Scientist: The target is the bacterial excinuclease ABC subunit C.

Target sequence: MAHFVYLLSNKYGKQYVGHTEDINARLIEHNEGSVKATKNLRPWEVEWFCGFRNKSIAIRFEKYLKSGSGRSFRDRHLI

Starting binder: QDEPNEFVIGQADSSKDSKKLVELAKDLKDDPNLTAEEILERFKNSGLKIGRLSVTESDDKEELKSIIRALEKFAKELKKYLKQ

Predicted starting complex, target first:
């Protein structure tokens, strides 16, 4: 599987959702300050991921998780 | 097309387990034919919550709904286990 939708969390209780083909490389980018959205609340850890064979479904799932319905799903089921 | 559309969920409960979760993602990328048995054996002492789930829907909209339902079922089964 080469398409990952991931959830980062930090000690402040914040979450970030993204997708990547390489979780380790992407996590390093977040924690070295290369990603504007996450640089100010470092450090981050991977709490959760889904790995998919298909990029299209991974992108759609990421978009879902970023929606209002997706946030509700995360709060109810991904702890 | 006719094969199940498989996906893997991995979840970490702590910082220690988060590093193992990154290792799982790397193994999945490097070996796309990794079996559920091999994954469970490699990570049996890790504290990770791992599921390998399948959906058979061909329609993009229904495929996403099927994935969400499979994850909901996975989460419910984990909660029942932890309560026991």
């Amino acid at each position: 599987m080469a398409h990952f939708v991931y959830l980062l969390s930090n000690k402040y209780g914040k979450q970030y959702v993204g997708h990547t083909e390489d979780i380790n490389a992407r996590l390093i980018e977040h924690n070295e300050g290369s990603v504007k959205a996450t640089k100010n609340l470092r450090p981050w850890e991977v709490e959760w991921f889904c790995g998919f064979r298909n990029k299209s479904i991974a992108i759609r799932f990421e978009k879902y998780l970023k929606s209002g319905s997706g946030r509700s799903f995360r709060d109810r089921h991904l702890i | 097309q006719d094969e199940p559309n498989e996906f893997v969920i991995g979840q970490a409960d702590s910082s220690k387990d988060s590093k193992k979760l990154v290792e799982l993602a790397k193994d999945l990328k490097d070996d796309p034919n990794l079996t559920a048995e091999e994954i469970l054996e490699r990570f049996k002492n890790s504290g990770l919550k791992i599921g390998r789930l399948s959906v058979t829907e061909s329609d993009d909209k229904e495929e996403l709904k099927s994935i969400i339902r499979a994850l909901e079922k996975f989460a419910k089964e984990l909660k029942k286990y932890l309560k026991q």

Colleague: All structures and effects on binding here are computed by a model, not measured.

Scientist: Trial 1 is I to L at position 67, in the binder's third helix, where I67 packs on target F52 and I57. What happens?

Colleague: Predicted affinity is lower. L67 keeps those neighbors and adds target F61, but binder I9 and L71 lose target C50. The different branching may disturb nearby packing.

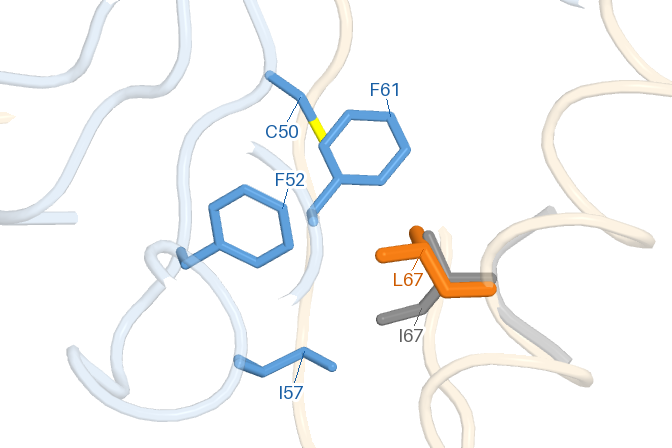
Position 67, I (gray) to L (orange), with target C50, F52, I57 and F61 (blue). These views use one predicted model apiece and draw its polar contacts as dashes; some don't hold up in repeat predictions, and the text doesn't count them.

Scientist: What about L to I at position 21? This first-helix residue lies against target V46, E47, W48 and F49.

Colleague: It is predicted to be strongly deleterious, and no reliable complex emerges. Isoleucine branches closer to the backbone, which probably fits this surface poorly.

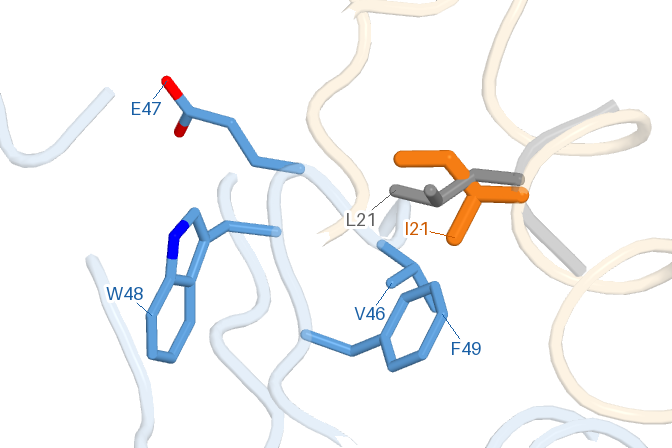
L to I at position 21, with target V46 through F49.

Scientist: Next is V to A at position 8, in the first strand. V8 touches target M1 and pairs its backbone with target G51.

Colleague: That is expected to hurt badly, leaving the binder's placement uncertain. Alanine could make the same backbone bond, so the likely losses are valine's bulk and preference for strands.

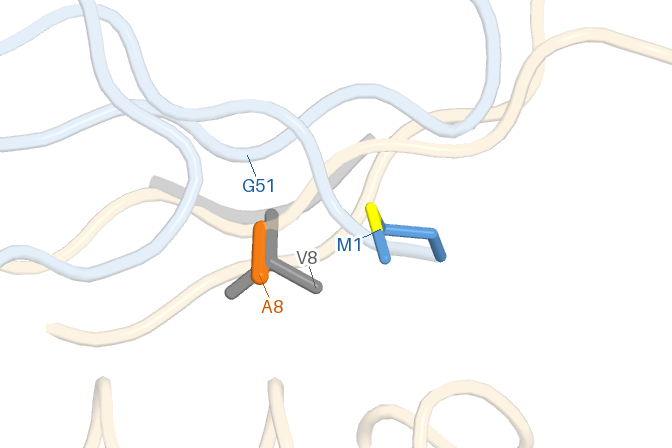
V to A at position 8, with target M1 and G51.

Scientist: Trial 4 combines A to I at position 12 with I to L at position 67. A12 pairs its backbone with target E47, and I67 contacts target F52 and I57.

Colleague: Predicted affinity is far lower, with no dependable arrangement. L67 alone costs less, which suggests that I12 adds trouble, perhaps by crowding the paired strands.

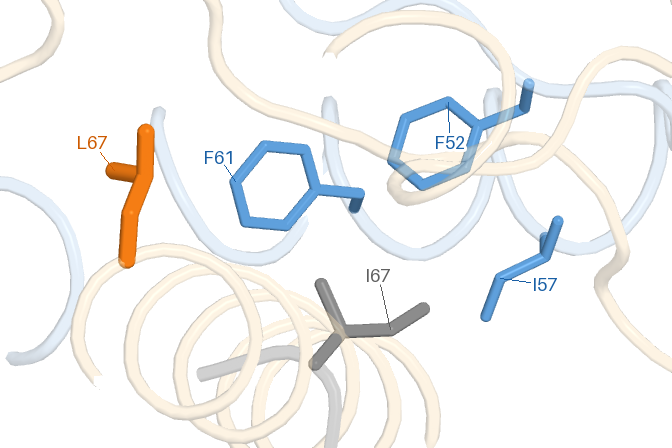
I to L at position 67, overlaid on the parent's pose, with target F52, I57 and F61.

Scientist: And S to Y at position 15 with K to Y at position 79? S15 hydrogen-bonds to target E45, and K79 to the backbone of target R76.

Colleague: The pair is predicted to diminish binding sharply. Y15 rests against target E45, Y79 finds no lasting partner, and binder L64 loses target I57. Giving up the hydrogen bonds may matter, but the substitutions can't be separated.

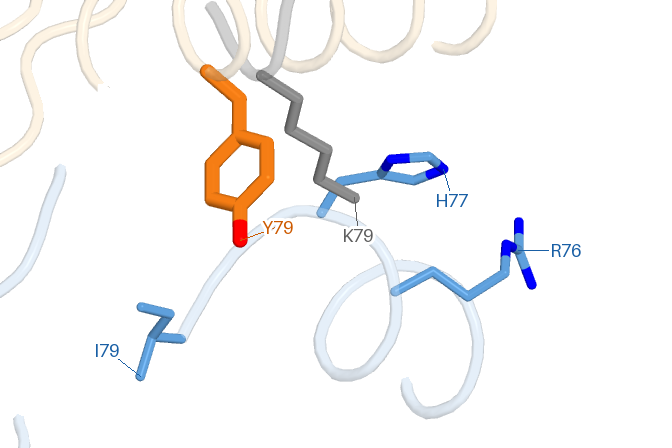
K to Y at position 79, with target R76, H77 and I79.

Scientist: How does A to I at position 36 fare? A36, in the second helix, has no stable target contact.

Colleague: It is predicted to be beneficial, and this design becomes the parent. I36 reaches target M1. That hydrophobic contact seems to outweigh the hydrogen bonds lost by binder K29 and K79.

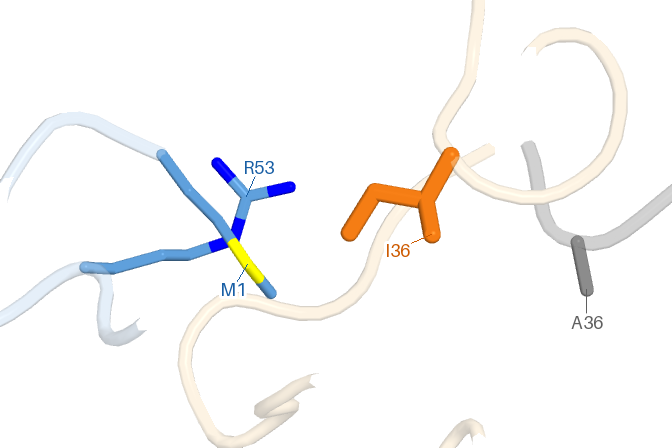
A to I at position 36, with the old binder overlaid on the new pose, near target M1 and R53.

Scientist: Trial 7 is K to E at position 61, a third-helix residue with no steady hold on the target.

Colleague: The charge reversal is predicted to be neutral, so the parent stays. E61 makes no lasting contact either, which probably explains it.

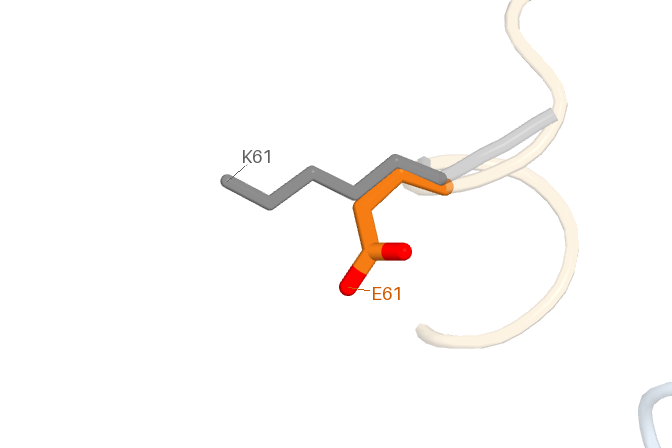
K to E at position 61, with no target residue close enough to draw.

Scientist: Now take K to M at position 49 and E to K at position 72. K49 hydrogen-bonds to the backbone of target I79, while E72 touches target F73 and forms a salt bridge with target R76.

Colleague: Predicted affinity is about the same, and neither is kept. M49 lets go of the target, and K72 lies against target F73 and H77. The lost polar contacts may be dispensable, or offset by new packing.

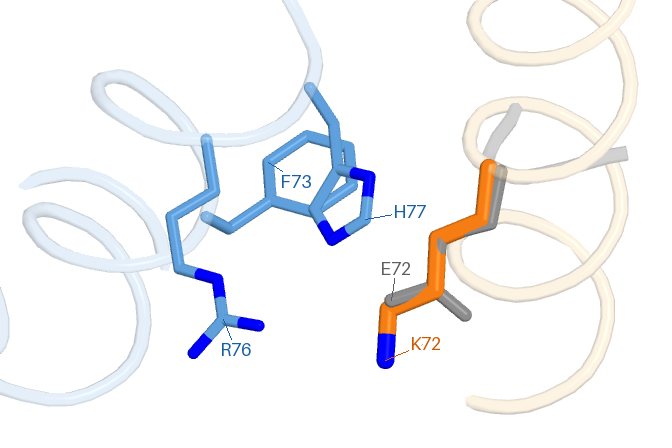
E to K at position 72, with target F73, R76 and H77.

Scientist: What about E to L at position 6 with F to Y at position 7? In the first strand, E6 grazes target M1 and R53, and F7 packs on target F52.

Colleague: They are expected to hurt considerably. L6 has no stable partner, Y7 touches target G51 and F52, and binder L28 and I36 lose contacts with target M1. Either removing the charge near target R53 or adding a hydroxyl to a hydrophobic patch could be responsible.

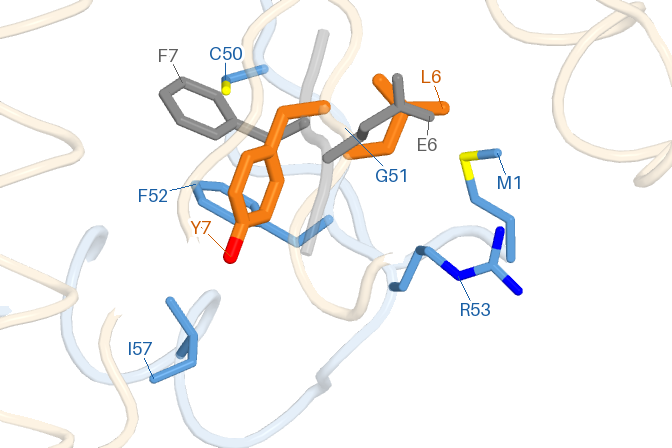
E to L at position 6 and F to Y at position 7, with target M1, F52, R53 and neighbors.

Scientist: Trial 10 is K to L at position 29. This first-helix lysine lies against target F4, E21 and D22.

Colleague: Predicted affinity is much lower. L29 sits by target G51 and R53 instead, and binder L21 loses target V46 and W48, implying a shifted helix. Lysine probably suits the original site because its chain can cover the aromatic ring while its charge complements the acids.

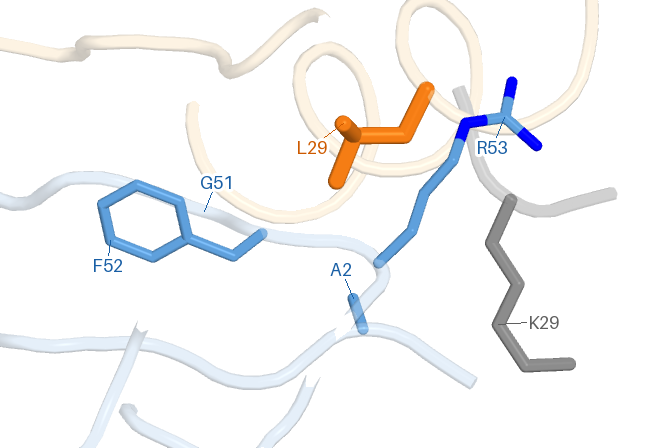
K to L at position 29, with the old binder overlaid on the new pose, near target G51, F52 and R53.

Scientist: And E to T at position 63 with K to R at position 79? E63 packs on target I57 and forms a salt bridge with target R60. Binder K79 touches target I79.

Colleague: Together they are predicted to boost binding, and both enter the parent. T63 keeps target I57, while R79 only brushes target H77. Binder E57 now contacts target I57 and takes up a salt bridge to target R60, and binder F7 gains target C50. That rearrangement may explain the gain, though neither substitution is isolated.

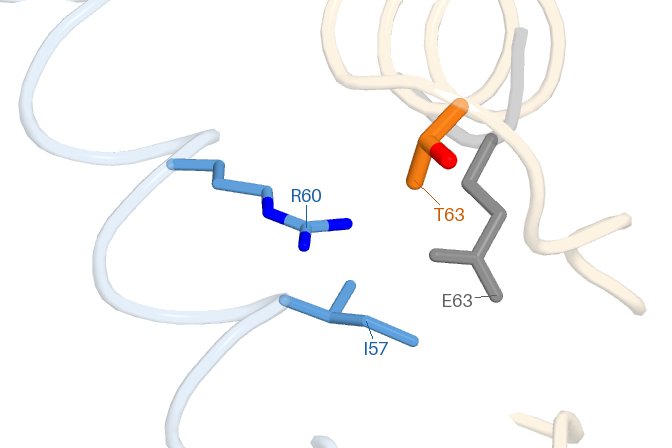
E to T at position 63, with target I57 and R60.

Scientist: What does I to L at position 68 do? I68, in the third helix, rests on target Y64 and F73.

Colleague: It is predicted to be deleterious. L68 touches the same rings, but binder I36 loses target M1. The local contacts don't explain the result.

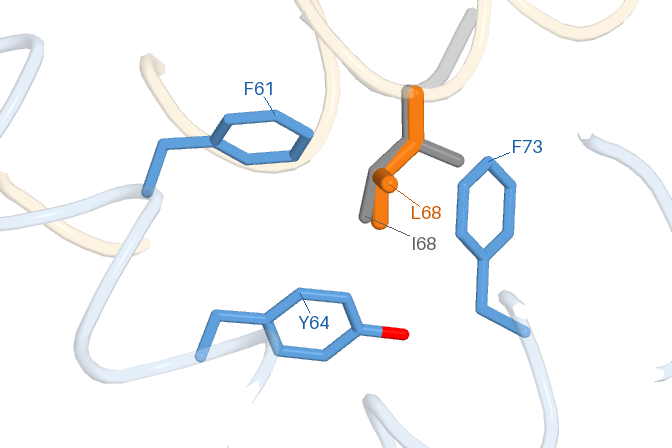
I to L at position 68, with target F61, Y64 and F73.

Scientist: Trial 13 joins A to I at position 12 with E to K at position 72. A12 bonds to the backbone of target E47, and E72 now only skims target F73 and R76.

Colleague: Predicted affinity is drastically lower, with no trustworthy structure. K72 was tolerated in an earlier pair, so suspicion falls on I12.

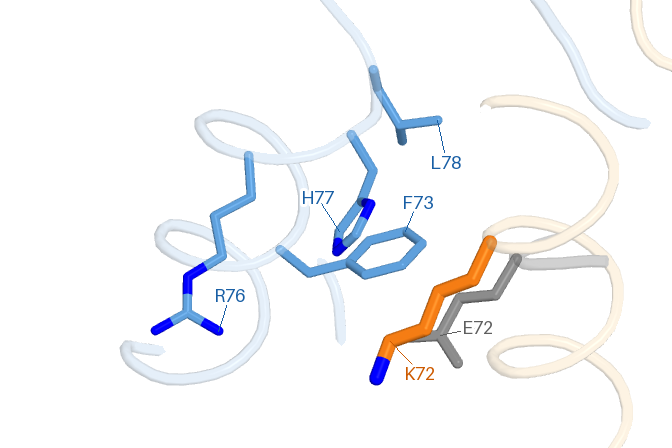
E to K at position 72, with target F73, R76, H77 and L78.

Scientist: What about Q to M at position 11 with I to L at position 68? Q11 packs on target W48 and I79, and I68 on target Y64 and F73.

Colleague: This is expected to hurt. M11 keeps target W48 and trades target I79 for L78, while L68 keeps its partners. L68 alone is also unfavorable, so methionine offers no evident rescue.

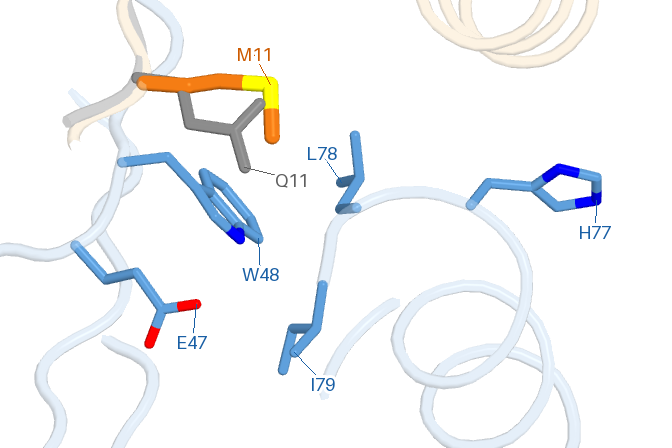
Q to M at position 11, with target W48, L78, I79 and neighbors.

Scientist: Next come A to G at position 75 and L to R at position 78, both in the third helix. A75 grazes target I79, and binder L78 has no steady target contact.

Colleague: They are predicted to diminish binding. G75 brushes target H77, R78 finds no partner, and binder F7 loses target C50. Glycine may loosen the helix, though arginine could contribute too.

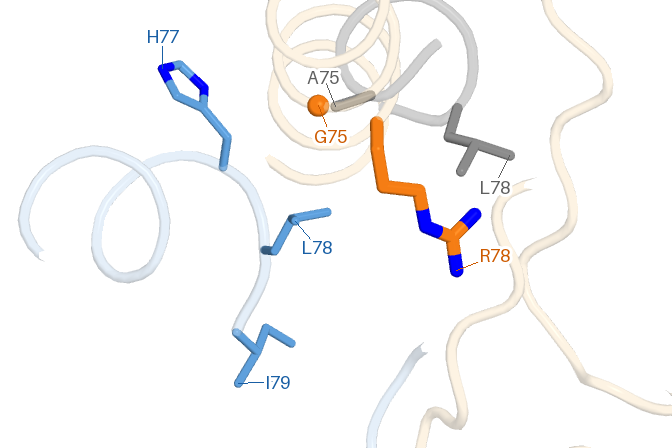
A to G at position 75 and L to R at position 78, with target H77, L78 and I79.

Scientist: And E to K at position 3 with A to I at position 12? E3, in a loop, makes a backbone hydrogen bond with target R53, and A12 pairs with target E47.

Colleague: The combination is predicted to be severely deleterious, with no credible docking. Lysine might repel target R53, but every variant carrying I12 behaves this way, again suggesting too little room there.

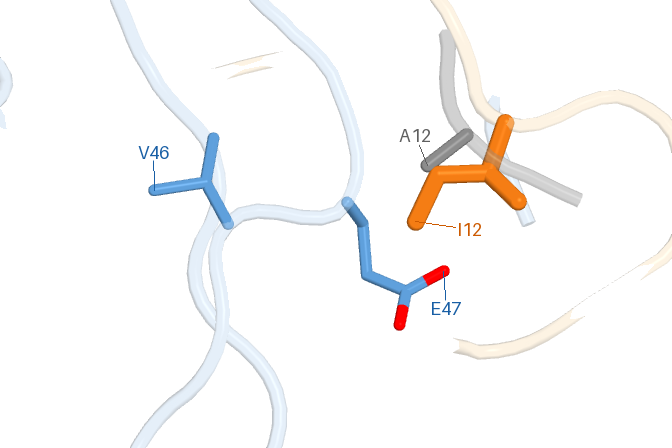
A to I at position 12, with target V46 and E47.

Scientist: Trial 17 is L to G at position 53 with A to G at position 75. L53, in the second strand, has no lasting target contact, and A75 lightly touches target I79.

Colleague: Predicted affinity is lower. G53 stays unengaged and G75 skims target H77. The contacts explain little, but either glycine could destabilize the binder's fold.

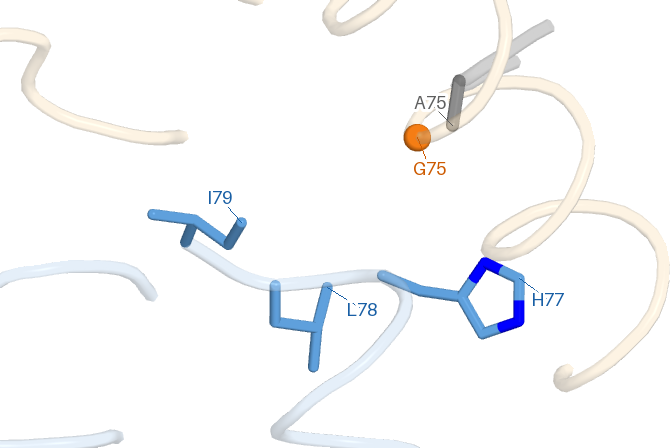
A to G at position 75, with target H77, L78 and I79.

Scientist: Which design is best overall?

Colleague: The one from trial 11, carrying I36, T63 and R79. Its modelled interface is confident, and its predicted affinity is higher than the starting binder's.

Final sequence: QDEPNEFVIGQADSSKDSKKLVELAKDLKDDPNLTIEEILERFKNSGLKIGRLSVTESDDKETLKSIIRALEKFAKELRKYLKQ

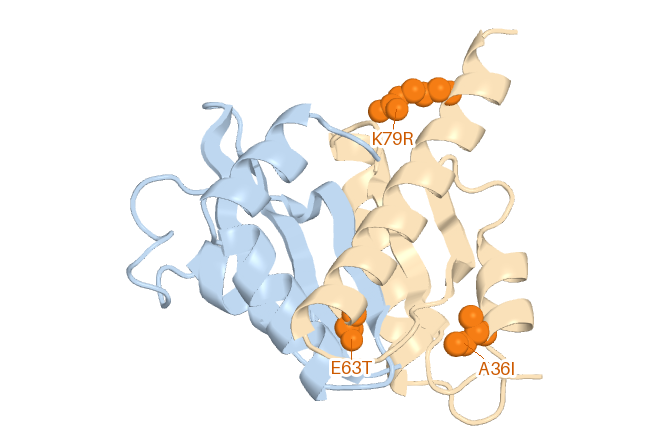
The final complex, with the target pale blue, the binder pale orange and the substituted side chains as orange spheres.

Scientist: So what does this target want from a binder?

Colleague: The predictions favor a strand whose positions 8, 10 and 12 pair with target G51, F49 and E47, with valine at 8 and a small residue at 12. Beside it, hydrophobic binder L21, A25 and L28 cover target F49 and its surroundings. Binder K29 suits the acidic patch at target E21 and D22, and I36 reaches target M1.

Across the strand, they favor binder I67, I68 and L71 against the aromatic patch of target F52, F61, Y64 and F73. Binder T63 packs on target I57, while acidic binder residues meet the arginines: E57 and D60 at target R60, and E6 at target R53.

They argue against swapping leucine and isoleucine at 21, 67 or 68, shrinking V8, or putting leucine at 29. Judging from combined substitutions only, isoleucine at 12 and glycine at 75 are also best avoided.